The surface this minibinder covers on its target, a Tox-PL domain-containing protein from Paenibacillus, is built mostly of strands, with contributions from loops and helical residues. It mixes aromatic side chains and small alanines with polar groups available for hydrogen bonds.

The target's sequence: MHEKNPETIPDQNCTLCTIAGLHIPALTPYQVFEQTGYMDGPPHDSEAISAMLVTMKMSDGSYERFATLEEAERAMLQFGDNQKFCVGYASDQDVGHMVAAQKAMGGMYYYDFQNSTHAQLPTSTGYKFYVWPIYS

The starting binder, 69 residues long: QLERYRRALRQELDRRDFLAFLFFTPPDVVRELARDGEDRELLRRYYRRFTPRERAYAERNGFAFLARV

Every structure and binding effect here is computed, and none has been measured.

At the start, the binder's first helix meets target Phe113 and Ser116, its second lies across the strands around target Tyr109 and Tyr111, and its fifth reaches target Asn82 and Met105. Each design makes one or more swaps in the incumbent, the best binder so far.

How would you characterise the impact of Arg16→Leu on the bound state? It is predicted to be greatly destabilised. Arg16, in the binder's second helix, hydrogen-bonds to the backbone of target Met108 and rests against target Tyr109. Leucine's side chain cannot make that bond, which may be why no reliable bound structure emerges.

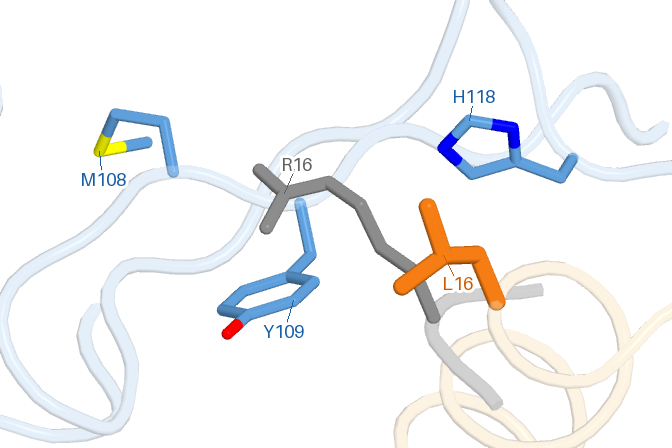
Arg16→Leu beside target Met108, Tyr109 and His118, with the old side chain gray, the new one orange and target residues blue. Each close-up shows one of several predicted models, with close polar atoms joined by dashes; some don't hold up in repeat predictions, and the text doesn't count them.

Consider Glu54→Lys. Does it raise, lower or preserve predicted binding? It lowers it sharply. Glu54, in the binder's fifth helix, lies against target Met105, while the lysine version cannot be placed with confidence. That contact alone explains little, though a new positive charge beside binder Arg53 could be unfavourable.

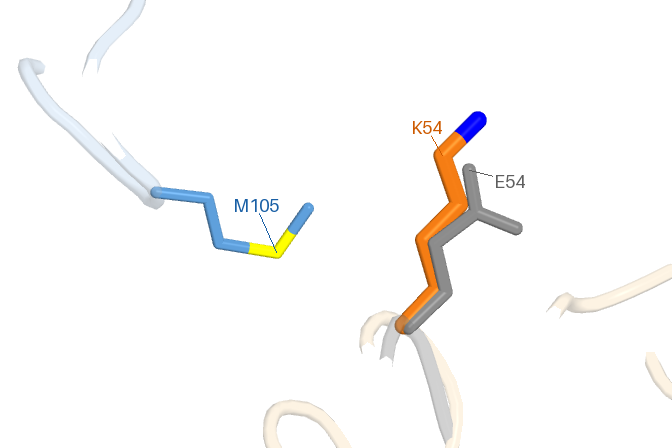
Glu54→Lys laid onto the incumbent's pose, next to target Met105.

If Phe24→Trp and Arg53→Val went into the binder, would the complex be more or less stable? Much less stable, by prediction. Binder Phe24 extends from the second helix into a largely hydrophobic pocket of target Leu22, Lys84, Ala100, Ala101, Gln102, Tyr111 and Phe113. Binder Arg53 hydrogen-bonds to the backbone of target Met105. Tryptophan adds bulk and valine lacks a side-chain donor, so either could account for the absence of a convincing pose.

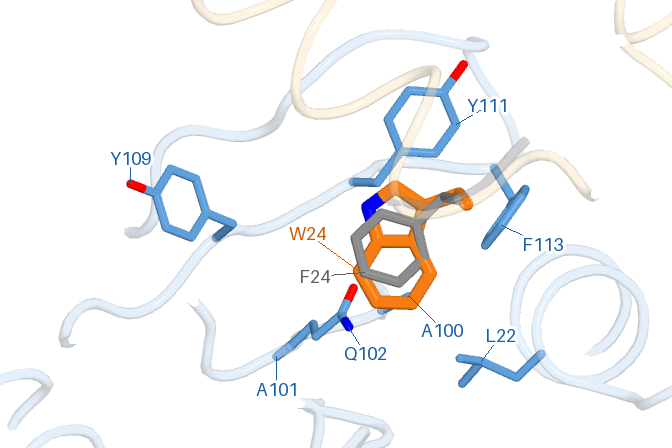
Phe24→Trp among target Leu22, Ala100, Gln102, Tyr111 and Phe113.

What is your verdict on Phe24→Leu alone: a help, a hindrance or neither? A major hindrance to predicted binding, with no dependable pose. Leucine is still hydrophobic, but it is smaller and has no flat ring, suggesting that the pocket needs a particular shape as well as a greasy occupant. The starting binder remains the incumbent.

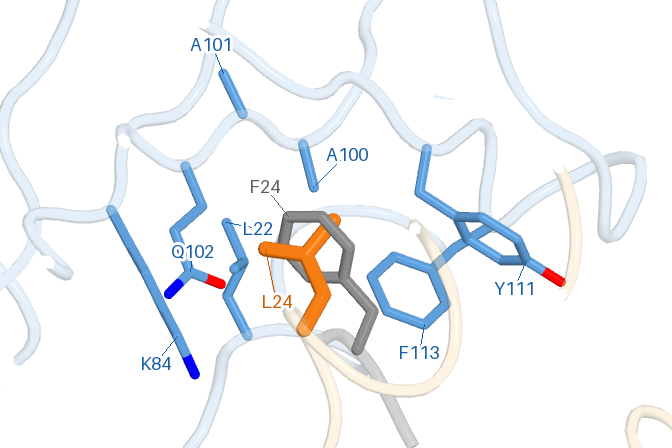
Phe24→Leu among target Leu22, Lys84, Ala100, Tyr111 and Phe113.

How do Phe23→Leu and Arg53→Glu together affect the bound state? The modelled complex is stabilised, and both swaps pass into a new incumbent. Binder Leu23 keeps the ring's contacts with target Gln102, Ala104 and Tyr109. Binder Glu53 still leans on target Met105 but gives up the hydrogen bond, and binder Phe24 loses touch with target Lys84. These contacts do not explain the gain, and neither swap can be credited alone.

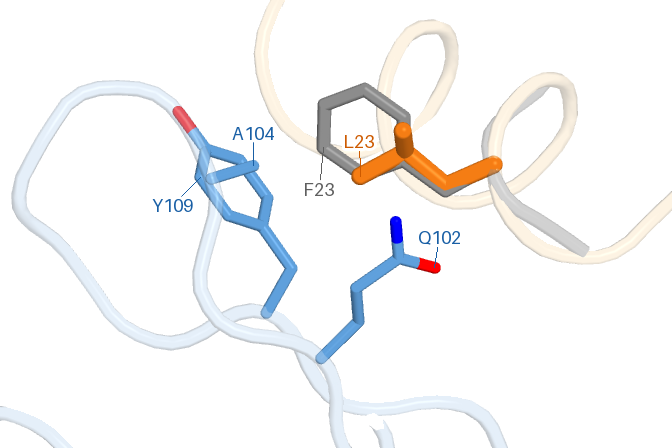
Phe23→Leu against target Gln102, Ala104 and Tyr109.

Take Gln1→Tyr, Glu54→Leu and Asn61→Ala. Do they raise, lower or preserve binding? They are predicted to lower it. At the binder's tip, Gln1 grazes target Ala26, Leu27 and Thr28, whereas tyrosine grazes only Thr28. Binder positions 53 and 54 let go of target Met105, and position 61 loses its faint contact with target Asn82. A looser fifth helix may outweigh the contacts gained elsewhere.

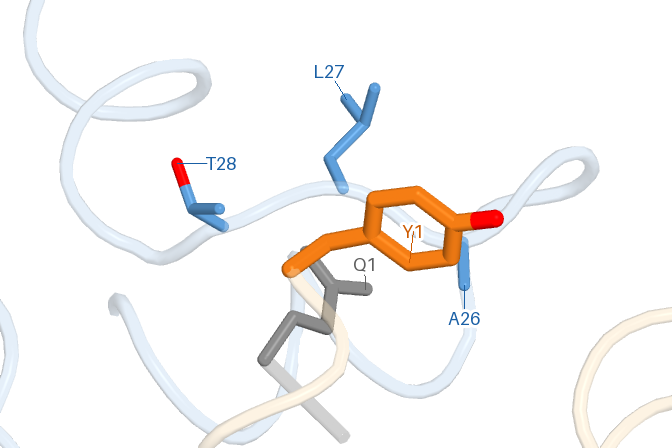
Gln1→Tyr near target Ala26, Leu27 and Thr28.

With Ala8→Arg, Leu23→Glu and Phe24→Leu, would the complex be more or less stable? Far less stable in the calculation, which finds no trustworthy arrangement. A long side chain replaces the alanine against target Ser116, and a charge arrives beside target Ala104 and Tyr109. Both could hurt, but Phe24→Leu is already damaging alone and may suffice.

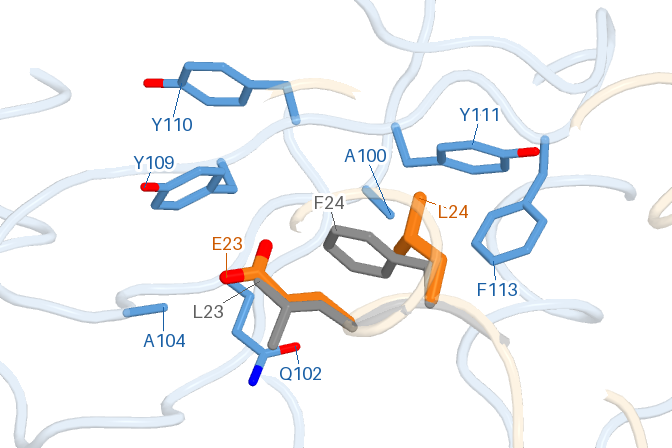
Phe24→Leu and Leu23→Glu laid onto the incumbent's pose, with target Gln102, Ala104, Tyr109, Tyr111 and Phe113.

Would you call Phe24→Met a help, a hindrance or neither? A large hindrance to computed binding. Methionine reaches most of the pocket but misses target Leu22, and binder Arg4 loses its hydrogen bond to the backbone of target Phe113. A flexible chain probably fills this space less well than a rigid ring.

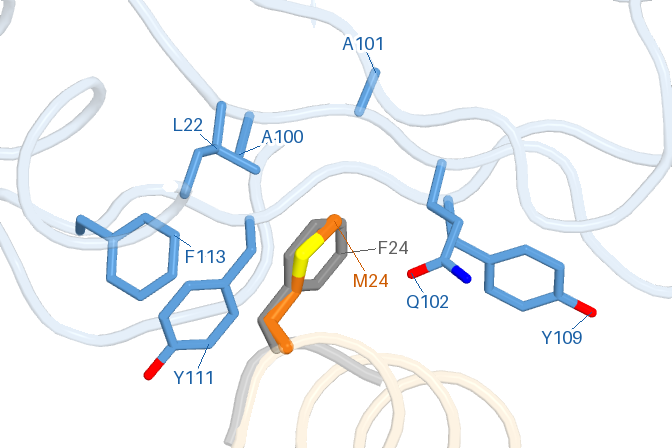
Phe24→Met among target Leu22, Ala100, Gln102, Tyr111 and Phe113.

What does Asn61→Ile do to the bound state? It strongly destabilises the predicted complex, leaving the binder's placement uncertain. Binder Asn61 only brushes target Asn82, so the size of the effect is unexplained, although a branched, nonpolar side chain may suit that polar neighbour poorly.

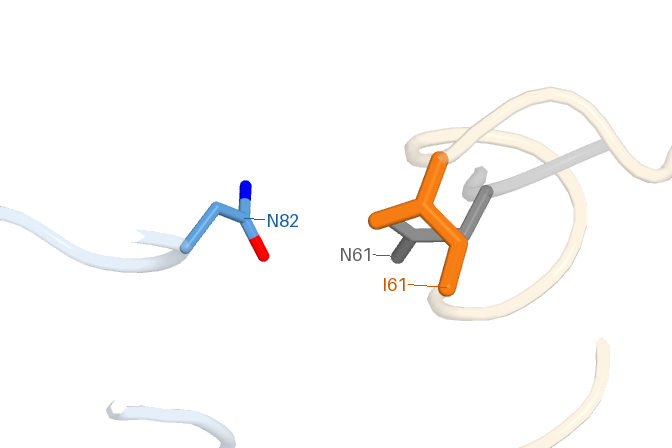
Asn61→Ile beside target Asn82.

Consider Gln11→Arg with Leu23→Phe. Is predicted binding raised, lowered or preserved? It is lowered. The restored phenylalanine meets the same target residues as leucine. In a binder loop, Arg11 stays against target Thr117 but lacks glutamine's hydrogen bonds to that residue and to the backbone of target Ser116. Their loss is a possible cause, though the pairing prevents a firm conclusion.

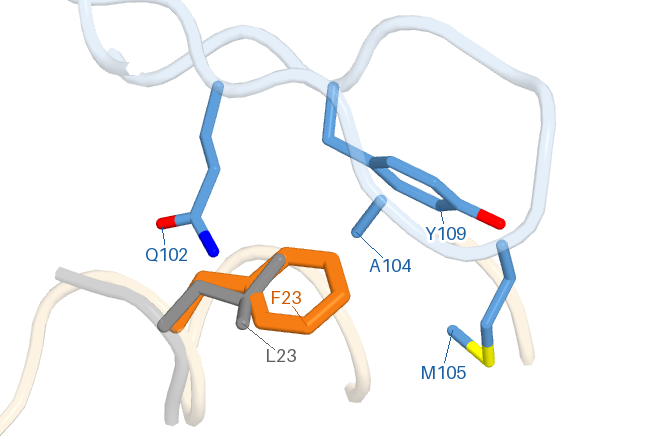
Leu23→Phe with target Gln102, Ala104, Met105 and Tyr109.

If Arg4→Gln and Phe24→Trp went in, would the complex gain or lose stability? It is expected to lose a great deal. Tryptophan contacts the whole pocket, but binder Gln4 lacks arginine's bond to target Phe113, and binder Ala8 and Gln11 lose contacts with target Ser116. Either the shorter side chain or the larger ring might shift the binder. Touching a pocket need not mean fitting it.

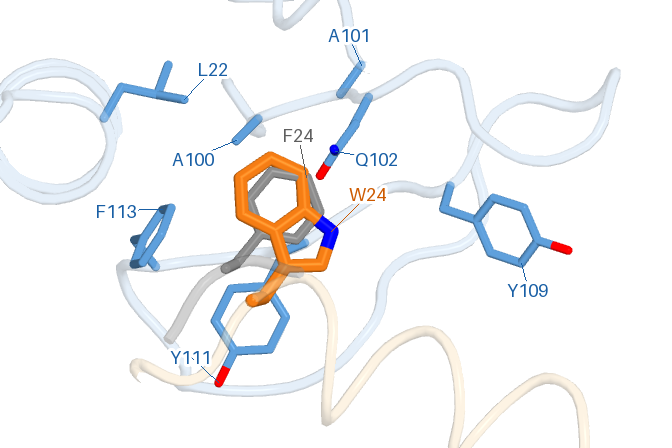
Phe24→Trp surrounded by target Leu22, Ala101, Tyr109, Tyr111 and Phe113.

Your verdict on Glu54→Ala: help, hindrance or neither? Neither, really, as predicted binding is about the same and the incumbent stays. Alanine still touches target Met105, so the acidic group seems dispensable here. The earlier lysine result may reflect what was added more than what was removed, although the neighbour at binder position 53 now differs too.

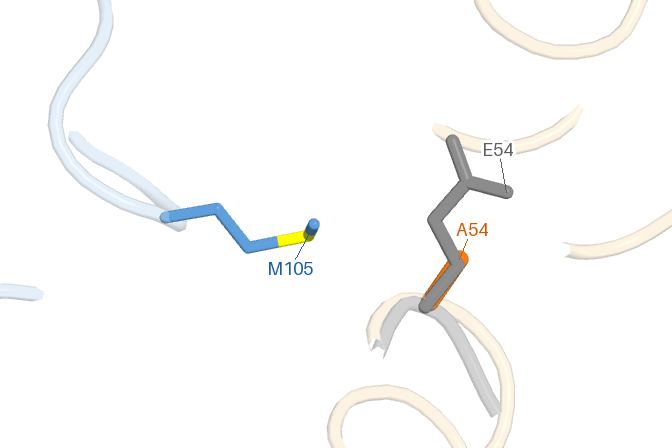
Glu54→Ala next to target Met105.

How would you describe the effect of Leu19→Tyr on the bound state? It is destabilised in the model. From the binder's second helix, leucine touches target Tyr109, while tyrosine also reaches target Ala104 and Met105. The broader contact brings no benefit, perhaps because the ring or its hydroxyl is awkward to accommodate.

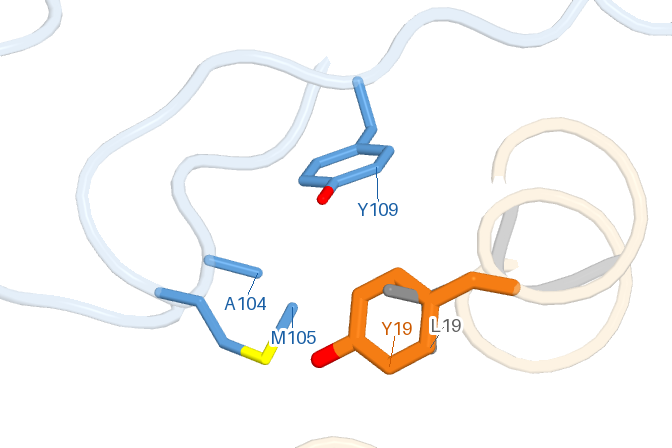
Leu19→Tyr beside target Ala104, Met105 and Tyr109.

Now take Ala8→Gly, Leu23→Phe and Asn61→Gln. Do they raise, lower or preserve predicted binding? They raise it, and all three are carried forward. Binder Gln61, longer than asparagine, hydrogen-bonds to target Asn82, and the backbone of binder Phe23 bonds to target Lys84. Glycine scarcely meets target Ser116, but binder Arg4 and Arg7 now engage that serine, while binder Gln11 loses its hydrogen bonds. Those bonds are evidently not essential, and the gain belongs to the swaps as a group.

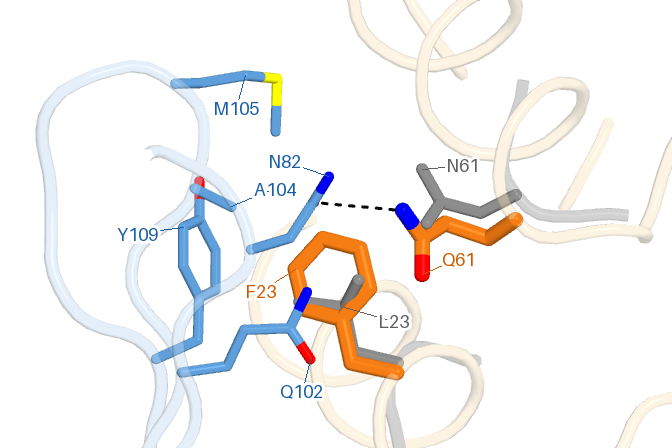
Leu23→Phe and Asn61→Gln with target Asn82, Gln102, Ala104, Met105 and Tyr109.

Would Phe21→Trp make the complex more or less stable? More stable, by prediction, and this design becomes the incumbent. In the binder's second helix, Phe21 only skims target Tyr111, whereas tryptophan settles against it, plausibly because its larger ring spans the gap. Elsewhere, binder Phe23 gains target Met105 but drops its backbone bond, and binder Tyr57 trades a hydrogen bond with target Asp81 for one with target Gln102.

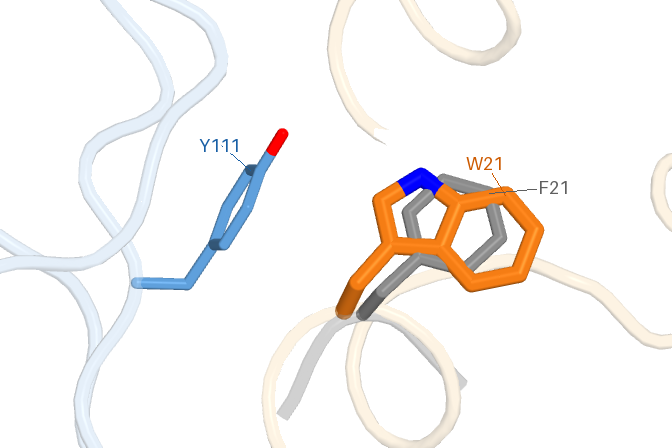
Phe21→Trp beside target Tyr111.

Are Tyr5→Gln, Ala20→Gly and Glu53→Lys a help, a hindrance or neither? A severe hindrance to modelled binding. Binder Gln5 gains a hydrogen bond to target Tyr111, but glycine removes the methyl group resting on target Tyr109 and may loosen the second helix. Binder Lys53 keeps contact with target Met105 while reversing the charge. The individual effects cannot be separated.

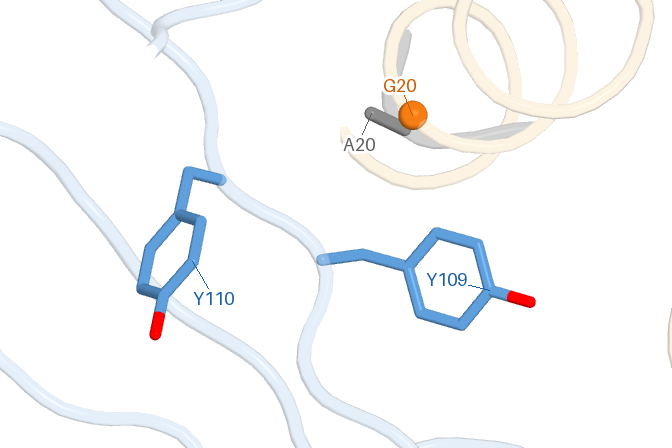
Ala20→Gly near target Tyr109 and Tyr110.

The best design overall carries Ala8→Gly, Phe21→Trp, Arg53→Glu and Asn61→Gln, with position 23 back at phenylalanine. It is predicted to bind far better than the start, with a confidently modelled interface.

Its sequence: QLERYRRGLRQELDRRDFLAWLFFTPPDVVRELARDGEDRELLRRYYRRFTPEERAYAERQGFAFLARV

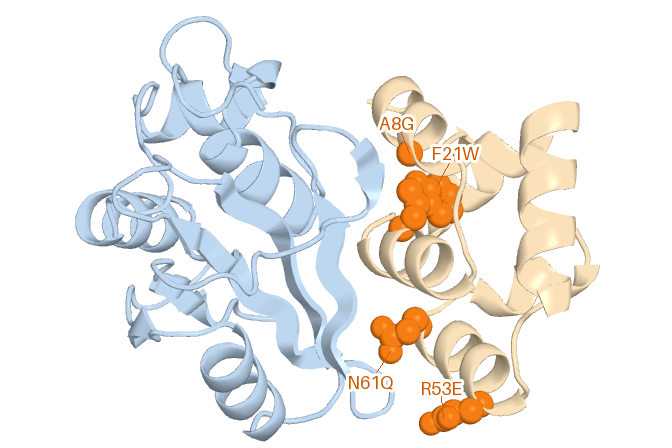
The whole final complex, with the target pale blue, the binder pale orange and side chains that differ from the start as orange spheres.

For this target, the predictions favour an interface carried by the binder's second helix: phenylalanine at 24 in the pocket, tryptophan at 21 against target Tyr111, and arginine at 16 bonding to the target backbone. Around target Tyr109, they favour leucine over tyrosine at binder position 19, and the better designs keep alanine at 20 and phenylalanine or leucine at 23. Binder Arg4 and Tyr57 supply flanking hydrogen bonds, while Gly8, Glu53 and Gln61 are supported only in combination with other swaps. Position 54 accepts glutamate or alanine. The predictions argue against lysine at 54, isoleucine at 61, leucine at 16 and, most consistently, replacing binder Phe24.